Q: The target is cytochrome c from Alphaproteobacteria: MRKLLITALVAMTATSAFAADTTKDDVVEARRAYFTLLGHDMGTLAAMAKGEVEYSVEKAKAASGNMMTVASYNAAGLYTPGTSNVDLPGKTRALPVIWEDMAGYQAKGKEFYQALVALNDVAGEGRPALGKALGKLGGTCKGCHKEFRAKDF

The starting design is an 89-residue minibinder: DEEDAQLIAILEVVLRIFRRRLRQARRRGDPSRVRYIERKARKARSLARRALRSKSEEDIEDFRIFAYLMGMDDDIDDDEKKELLKLLE

In silico complex, binder last:
Amino acid sequence: MRKLLITALVAMTATSAFAADTTKDDVVEARRAYFTLLGHDMGTLAAMAKGEVEYSVEKAKAASGNMMTVASYNAAGLYTPGTSNVDLPGKTRALPVIWEDMAGYQAKGKEFYQALVALNDVAGEGRPALGKALGKLGGTCKGCHKEFRAKDF
Amino acid sequence: DEEDAQLIAILEVVLRIFRRRLRQARRRGDPSRVRYIERKARKARSLARRALRSKSEEDIEDFRIFAYLMGMDDDIDDDEKKELLKLLE
């Protein structure tokens, strides 16, 4: 019992020291990973809608369900002040205006989420329903990117 | 007829968007982007031609899906997107 406690304590202290040194970089990396996961499943849905791969009810539902799972993650903690493209050049495309207009940024996230729910509701109903819903979802992505994301790193 | 006129109107907007995007890509000196846009334009014409010839639900929806998915492109501007969606809705 006592030997186990000593080992756990040492591991915890090492982890804490490492995390404190890279907090802003970790936030930016997690933020990018969040959008990478969304993009992956969105690409799967787009390929089926375009007829580039065979449409499958099971695969469409799985990909849209994955996006719902990612979107359920509370990303608010990933927007630590001082993590914009001005603060961390080359590491993020997030514009400072996100922190100047957080309510506007969150409204864009709500539009995305509402479109994603609508896509998830119809993903298994065939290519026409999938394609229409996916186009509308893509529009919410662009609406956010136009205002809140830099064109380049 | 009315359906054909709708498909032709959608194609005219799609091709106008591609011509603008091609001008931008050529001005930037981006040959890989030019080739990509040219492929997309050829695909649009092929899908529209097939839909107009066959009149089948599947071919019409393939073209309409193509047009819907143009809204995912970062290069389409807001006015073009609004015009295209009005025709698709």
């Amino acid at each position: 019992m006592r030997k186990l406690l000593i080992t756990a304590l040492v591991a915890m202290t090492a982890t804490s020291a490492f995390a404190a040194d890279t907090t802003k970089d970790d936030v930016v990396e997690a933020r990018r990973a969040y959008f990478t996961l969304l993009g992956h499943d969105m690409g799967t849905l787009a390929a089926m809608a375009k007829g580039e791969v065979e449409y499958s009810v099971e695969k469409a539902k799985a990909a849209s369900g994955n996006m719902m799972t990612v979107a359920s993650y509370n990303a608010a903690g990933l927007y630590t002040p001082g993590t914009s493209n001005v603060d961390l050049p080359g590491k993020t495309r997030a514009l400072p205006v996100i922190w100047e207009d957080m309510a506007g940024y969150q409204a864009k996230g709500k539009e995305f989420y509402q479109a994603l729910v609508a896509l998830n509701d119809v993903a298994g109903e065939g290519r026409p329903a999938l394609g229409k819903a996916l186009g509308k979802l893509g529009g919410t992505c662009k609406g956010c990117h136009k205002e809140f994301r830099a064109k380049d790193f | 007829d009315e359906e054909d006129a709708q498909l032709i109107a959608i194609l005219e907007v799609v091709l106008r968007i591609f011509r603008r995007r091609l001008r931008q890509a050529r001005r930037r000196g981006d040959p890989s982007r030019v080739r990509y846009i040219e492929r997309k334009a050829r695909k649009a014409r092929s899908l529209a031609r097939r839909a107009l010839r066959s009149k089948s639900e599947e071919d019409i929806e393939d073209f309409r899906i193509f047009a819907y998915l143009m809204g995912m492109d970062d290069d389409i501007d807001d006015d073009e997107k609004k015009e295209l969606l009005k025709l698709l809705e």

Where do they meet?

A: On a helical face of the target. Met42, Ala46, Ala49, Pro128, Leu134 and glycines 131, 135, 138 and 139 offer a largely nonpolar surface, accompanied by positively charged Lys50, Arg127, Lys132, Lys136, Lys142 and Lys146. The binder lays its third helix here, with further contacts from its fourth helix and loops. All structures and binding effects described here are computed, not measured in a laboratory.

Q: What do D77K and E89A do together?

A: The candidate ranks far worse than the starting design, our initial reference. The binder's loop residue Asp77 only grazed target Lys142, while its terminal Glu89 formed a salt bridge with target Lys136. The substituted binder has no reliable placement. Losing acids and adding a lysine plausibly suits this positive surface poorly, though the two effects cannot be separated.

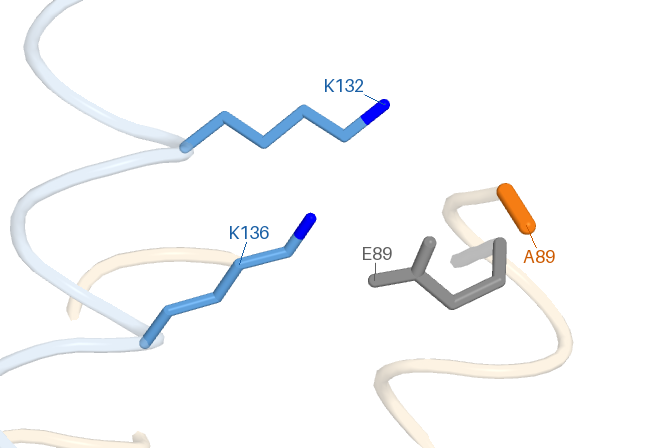
E89A beside target Lys132 and Lys136, with the old side chain gray, the new one orange and target residues blue. Dashes in these pictures mark polar contacts in a single prediction; the text follows the consensus of the predictions, so the two can differ.

Q: And I76V?

A: Predicted binding is far weaker. Ile76, in a binder loop, rested against target Lys142 and hydrogen-bonded to it through the backbone. With valine, no dependable binding arrangement emerges. Valine keeps the backbone groups, so the missing carbon may matter for packing or loop shape.

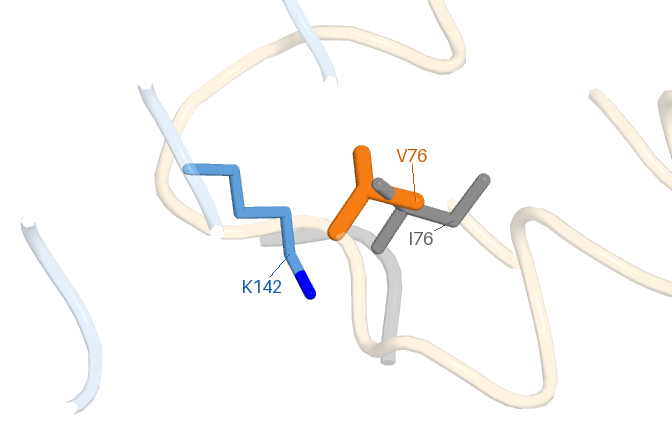
I76V with target Lys142.

Q: How about I65L with Y68A?

A: The predicted effect is strongly negative. On the binder's third helix, Ile65 nestled among target Ala49, Arg127, Pro128 and Gly131, and Tyr68 lay against target Lys132. Leucine moves the branch point and alanine removes the ring. Either could spoil the fit, but the candidate's position is too uncertain to tell.

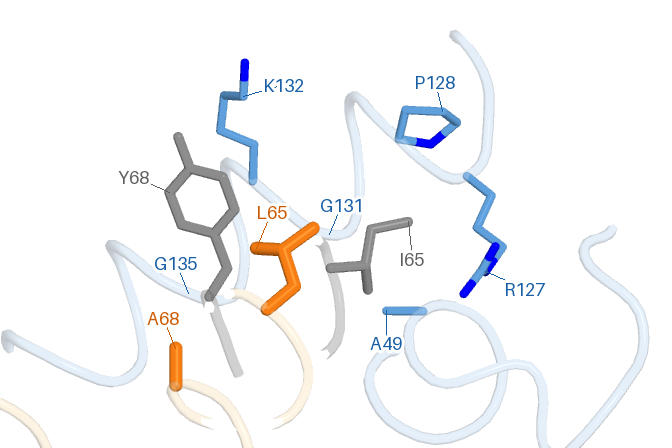
I65L and Y68A among target Ala49, Arg127, Pro128, Gly131, Lys132 and Gly135.

Q: What comes of L69I and E89M?

A: This pair ranks far worse, without a trustworthy docking. Binder Leu69, on the third helix, packed against target Lys50 and Leu134. Isoleucine branches closer to the backbone and may fit differently, while neutral methionine cannot reproduce Glu89's salt bridge to target Lys136. Either could be responsible.

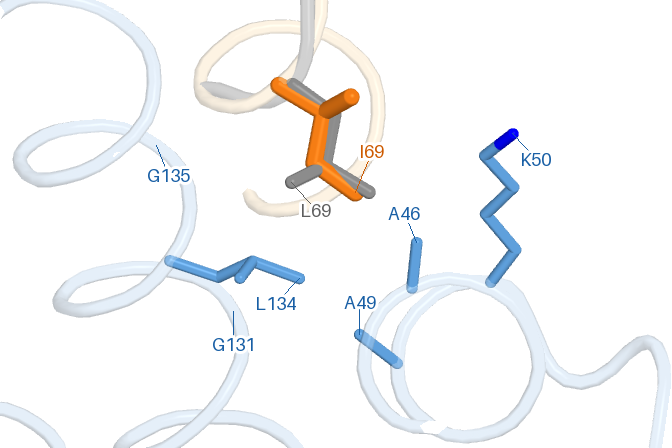
L69I, laid onto the earlier design's pose, near target Ala46, Ala49, Lys50, Gly131, Leu134 and Gly135.

Q: And D73Q with E89T?

A: Predicted binding is much weaker, and the placement is unresolved. Binder Asp73, ending the third helix, only brushed target Lys142, whereas Glu89 paired with target Lys136. Both substitutions remove negative charge. Every candidate that neutralizes position 89 so far fares badly, which is suggestive, but each carries another change.

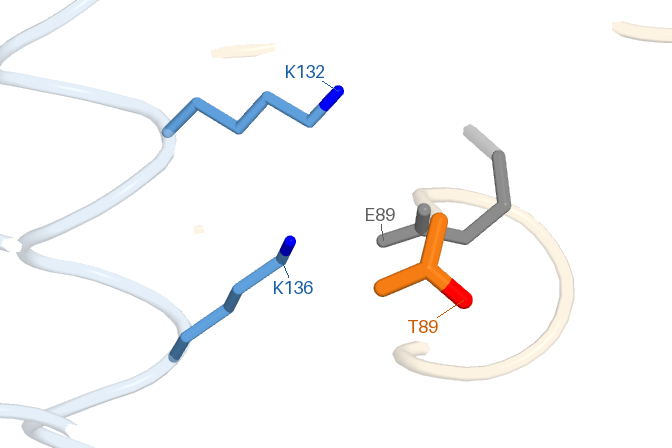
E89T near target Lys132 and Lys136.

Q: What about D77N and D78S?

A: They rank far worse. Binder Asp77 made little contact, but Asp78, on the fourth helix, formed a salt bridge with target Lys146. Neither replacement is charged, and the binder finds no convincing position. Reduced attraction to the target's lysines is a reasonable inference.

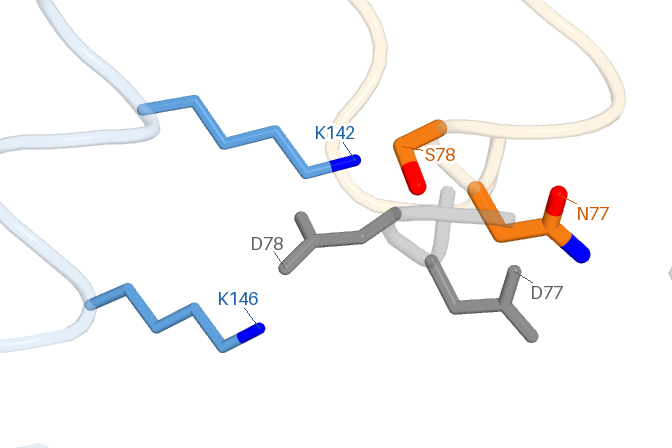
D77N and D78S near target Lys142 and Lys146.

Q: How do Y68F and I76F fare?

A: The predicted effect is sharply negative. Binder Tyr68, which lay on target Lys132, loses its hydroxyl, and Ile76, which lay on target Lys142, becomes a bulky ring. No reliable complex remains to inspect. Since valine also does badly, position 76 may be particular about shape, though Y68F could contribute.

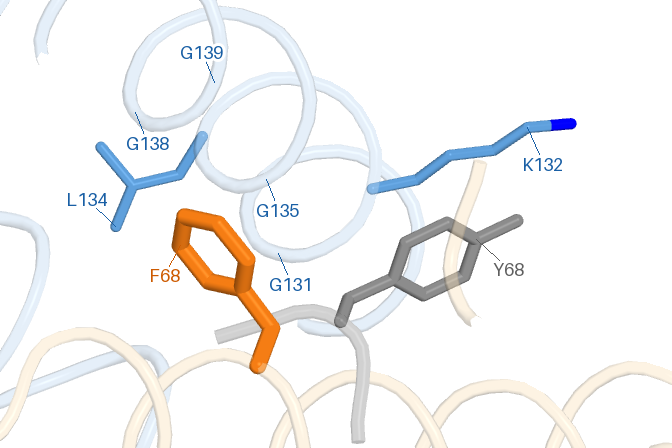
Y68F near target Gly131, Lys132, Leu134, Gly135, Gly138 and Gly139.

Q: What happens with D1S and K81Q?

A: The candidate ranks better and becomes the reference, so both substitutions carry forward. Binder position 1 makes no stable target contact either way. On the fourth helix, Lys81 hydrogen-bonded to the backbone of target Gly139, whereas Gln81 just skims Gly135, Gly139 and Lys142. Binder Leu69 gains packing on target Gly131, binder Met72 on Ala46, and binder Asp78 a salt bridge to Lys142. Removing a positive charge near target lysines may help, although K81Q is not isolated.

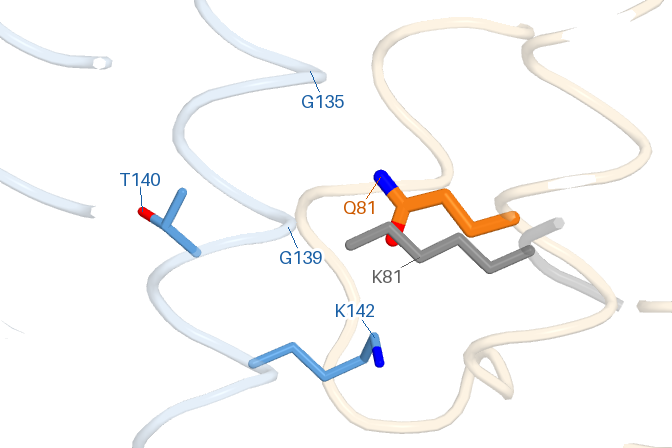
K81Q near target Gly135, Gly139, Thr140 and Lys142.

Q: And G71Q with E89D?

A: Predicted binding is stronger, and this becomes the reference. Gly71, on the binder's third helix, made a backbone hydrogen bond with target Gly139. Gln71 instead packs on Gly135, whose lack of a side chain presumably leaves room. Binder Asp89 retains the charge and bridges to both Lys132 and Lys136. Binder Gln81 gains a hydrogen bond to Lys142, while Leu69 loses target Gly131 and Met72 loses target Met42 and Ala46. The credit belongs to the pair.

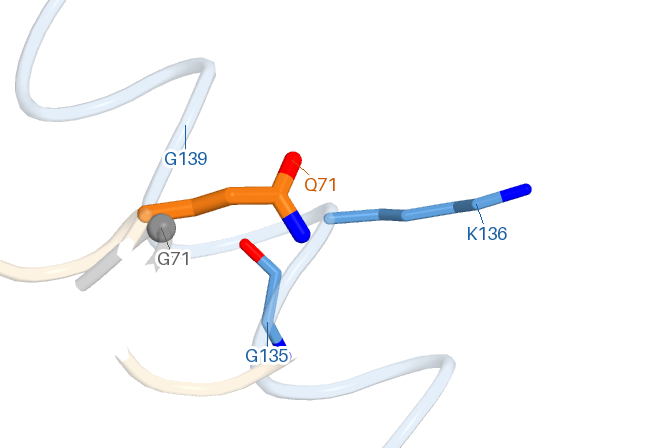
G71Q with target Gly135, Lys136 and Gly139.

Q: What do Y68F and L69R do?

A: They rank far worse than that reference, leaving the binder's location uncertain. Binder Tyr68 packed on target Lys132, and Leu69 on Lys50 and Leu134. Arginine would bring positive charge beside a lysine and a nonpolar side chain, a likely mismatch. Y68F again has a partner, so its own effect is unknown.

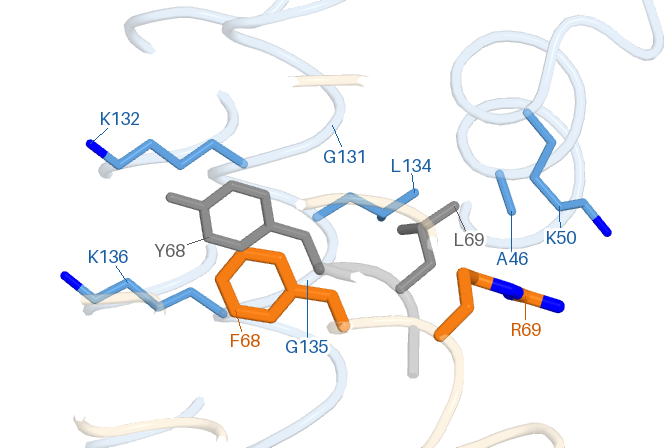
L69R and Y68F near target Ala46, Lys50, Gly131, Lys132, Leu134, Gly135 and Lys136.

Q: How about D62N and I65F?

A: Predicted binding is far weaker, with no credible arrangement. On the binder's third helix, Asp62 formed a salt bridge with target Arg127, which neutral asparagine cannot do. Phenylalanine may also crowd Ile65's seat among target Ala49, Arg127, Pro128 and Gly131. Neither explanation is tested alone.

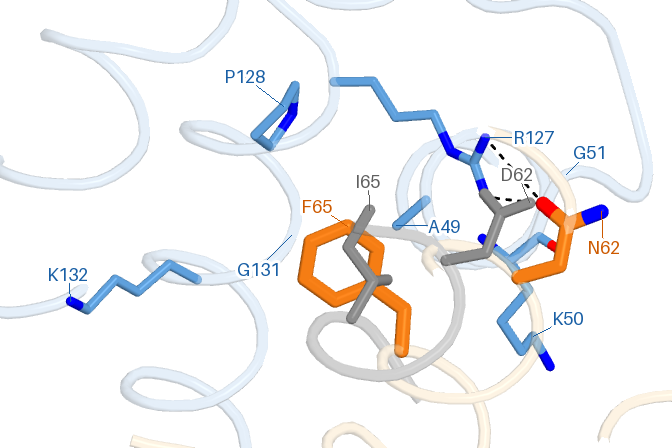
I65F and D62N near target Ala49, Lys50, Gly51, Arg127, Pro128, Gly131 and Lys132.

Q: And R26E?

A: The predicted effect is positive, making this the reference. Position 26, on the binder's first helix, has no lasting target contact before or after. Elsewhere, binder Met72 regains target Met42 and binder Asp73 forms a salt bridge with Lys50. Target Lys142 loses its packing with Ile76, its bridge with Asp78 and its hydrogen bond with Gln81. A more negative binder may suit this site, but the contacts don't establish the cause.

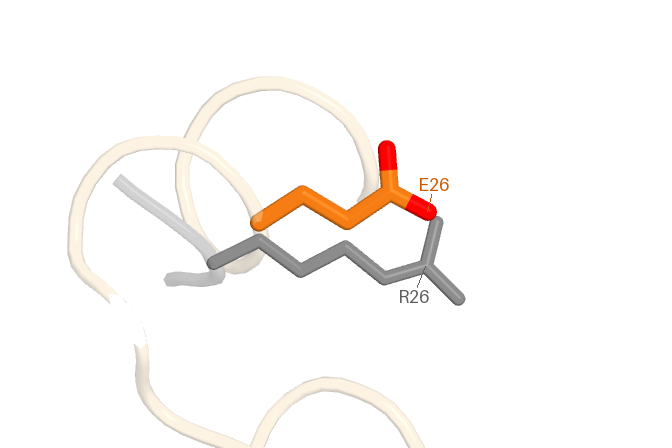
R26E, with no target residue close enough to draw.

Q: What does D4A do?

A: It ranks worse, so Asp4 stays. This first-helix position also makes no steady target contact with either side chain. Binder Met72 loses target Met42 and Gly138, and Asp73 loses its bridge to Lys50. Meanwhile, binder Asp74 bridges to target Arg149, and Ile76 and Asp78 return to Lys142. The lost negative charge could matter, but any effect appears indirect.

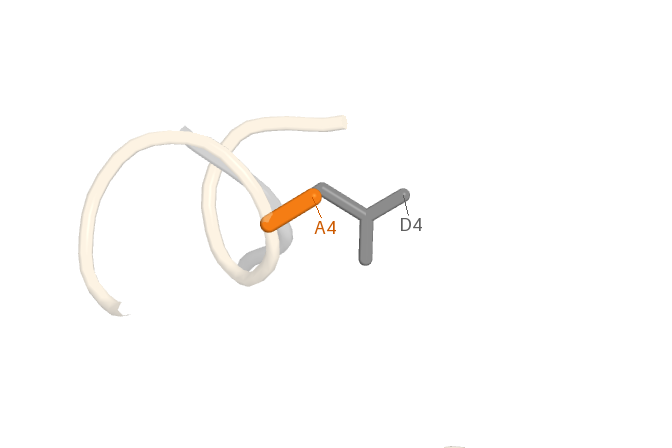
D4A, with no target residue near enough to show.

Q: What about L69S?

A: Predicted binding is much weaker. Where binder Leu69 packed on target Lys50 and Leu134, serine hardly reaches Lys50. Binder Ile65 also loses target Gly131 and Met72 loses Gly138, although Met72 gains Ala46 and binder Asp74 bridges to Lys142. Together with the isoleucine and arginine candidates, this suggests that both leucine's nonpolar bulk and its shape matter.

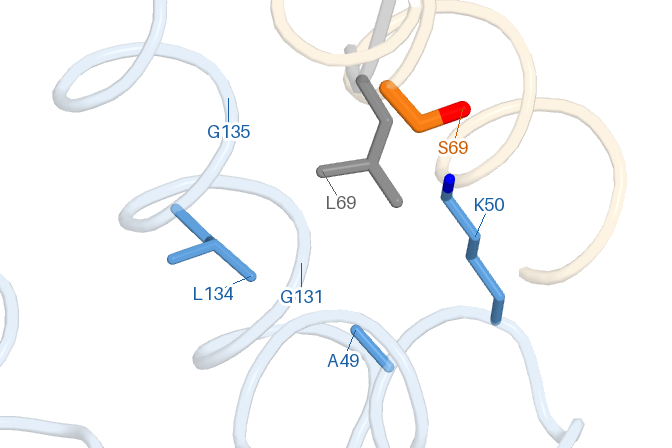
L69S near target Ala49, Lys50, Gly131, Leu134 and Gly135.

Q: And D62E?

A: It ranks about the same, and the reference keeps Asp62. The longer glutamate preserves the salt bridge to target Arg127. Binder Leu69 gains target Gly131, while Ile65 loses Ala49 and Gly131. Either acid seems to serve here.

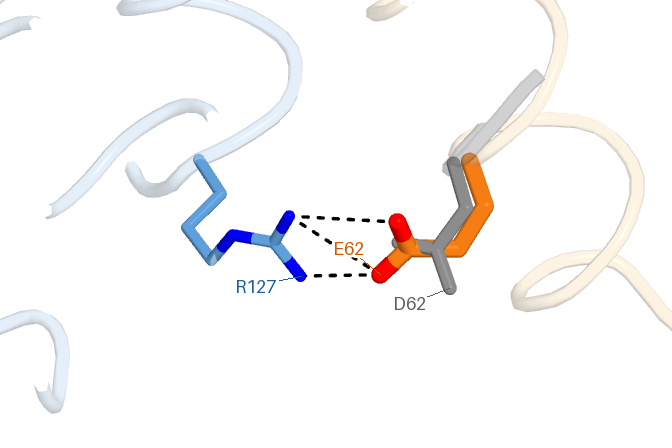
D62E with target Arg127.

Q: Which design is best overall?

A: The one carrying D1S, R26E, G71Q, K81Q and E89D. It ranks far better than the start, with a confidently predicted interface: SEEDAQLIAILEVVLRIFRRRLRQAERRGDPSRVRYIERKARKARSLARRALRSKSEEDIEDFRIFAYLMQMDDDIDDDEQKELLKLLD

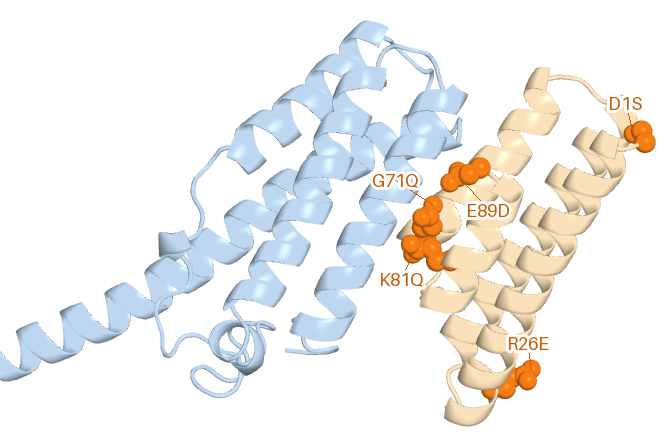
The final complex, with the target pale blue, the binder pale orange and side chains that differ from the start as orange spheres.

Q: What does this target want from a binder?

A: The predictions favor a closely fitting helix flanked by acids. Binder Ile65 covers target Ala49, Arg127, Pro128 and Gly131, Leu69 meets Lys50 and Leu134, and Met72 meets Met42, Leu134 and Gly138. Alongside these nonpolar residues, binder Glu61 packs on target Pro128, Tyr68 on Lys132 and Gln71 on Gly135.

Around them, binder acids at 62, 73, 78 and 89 pair with target Arg127, Lys50, Lys146 and Lys136, respectively. Aspartate or glutamate suits 62, and neutral glutamine at 81 accompanies an improvement. Even distant positions seem to prefer negative charge.

The predictions argue against shrinking Leu69 or replacing Ile76, although Ile76 has no steady contact in the final design. They also discourage neutralizing the acids, adding positive charge near the site and reshaping Ile65 or Tyr68, though that evidence comes largely from paired substitutions.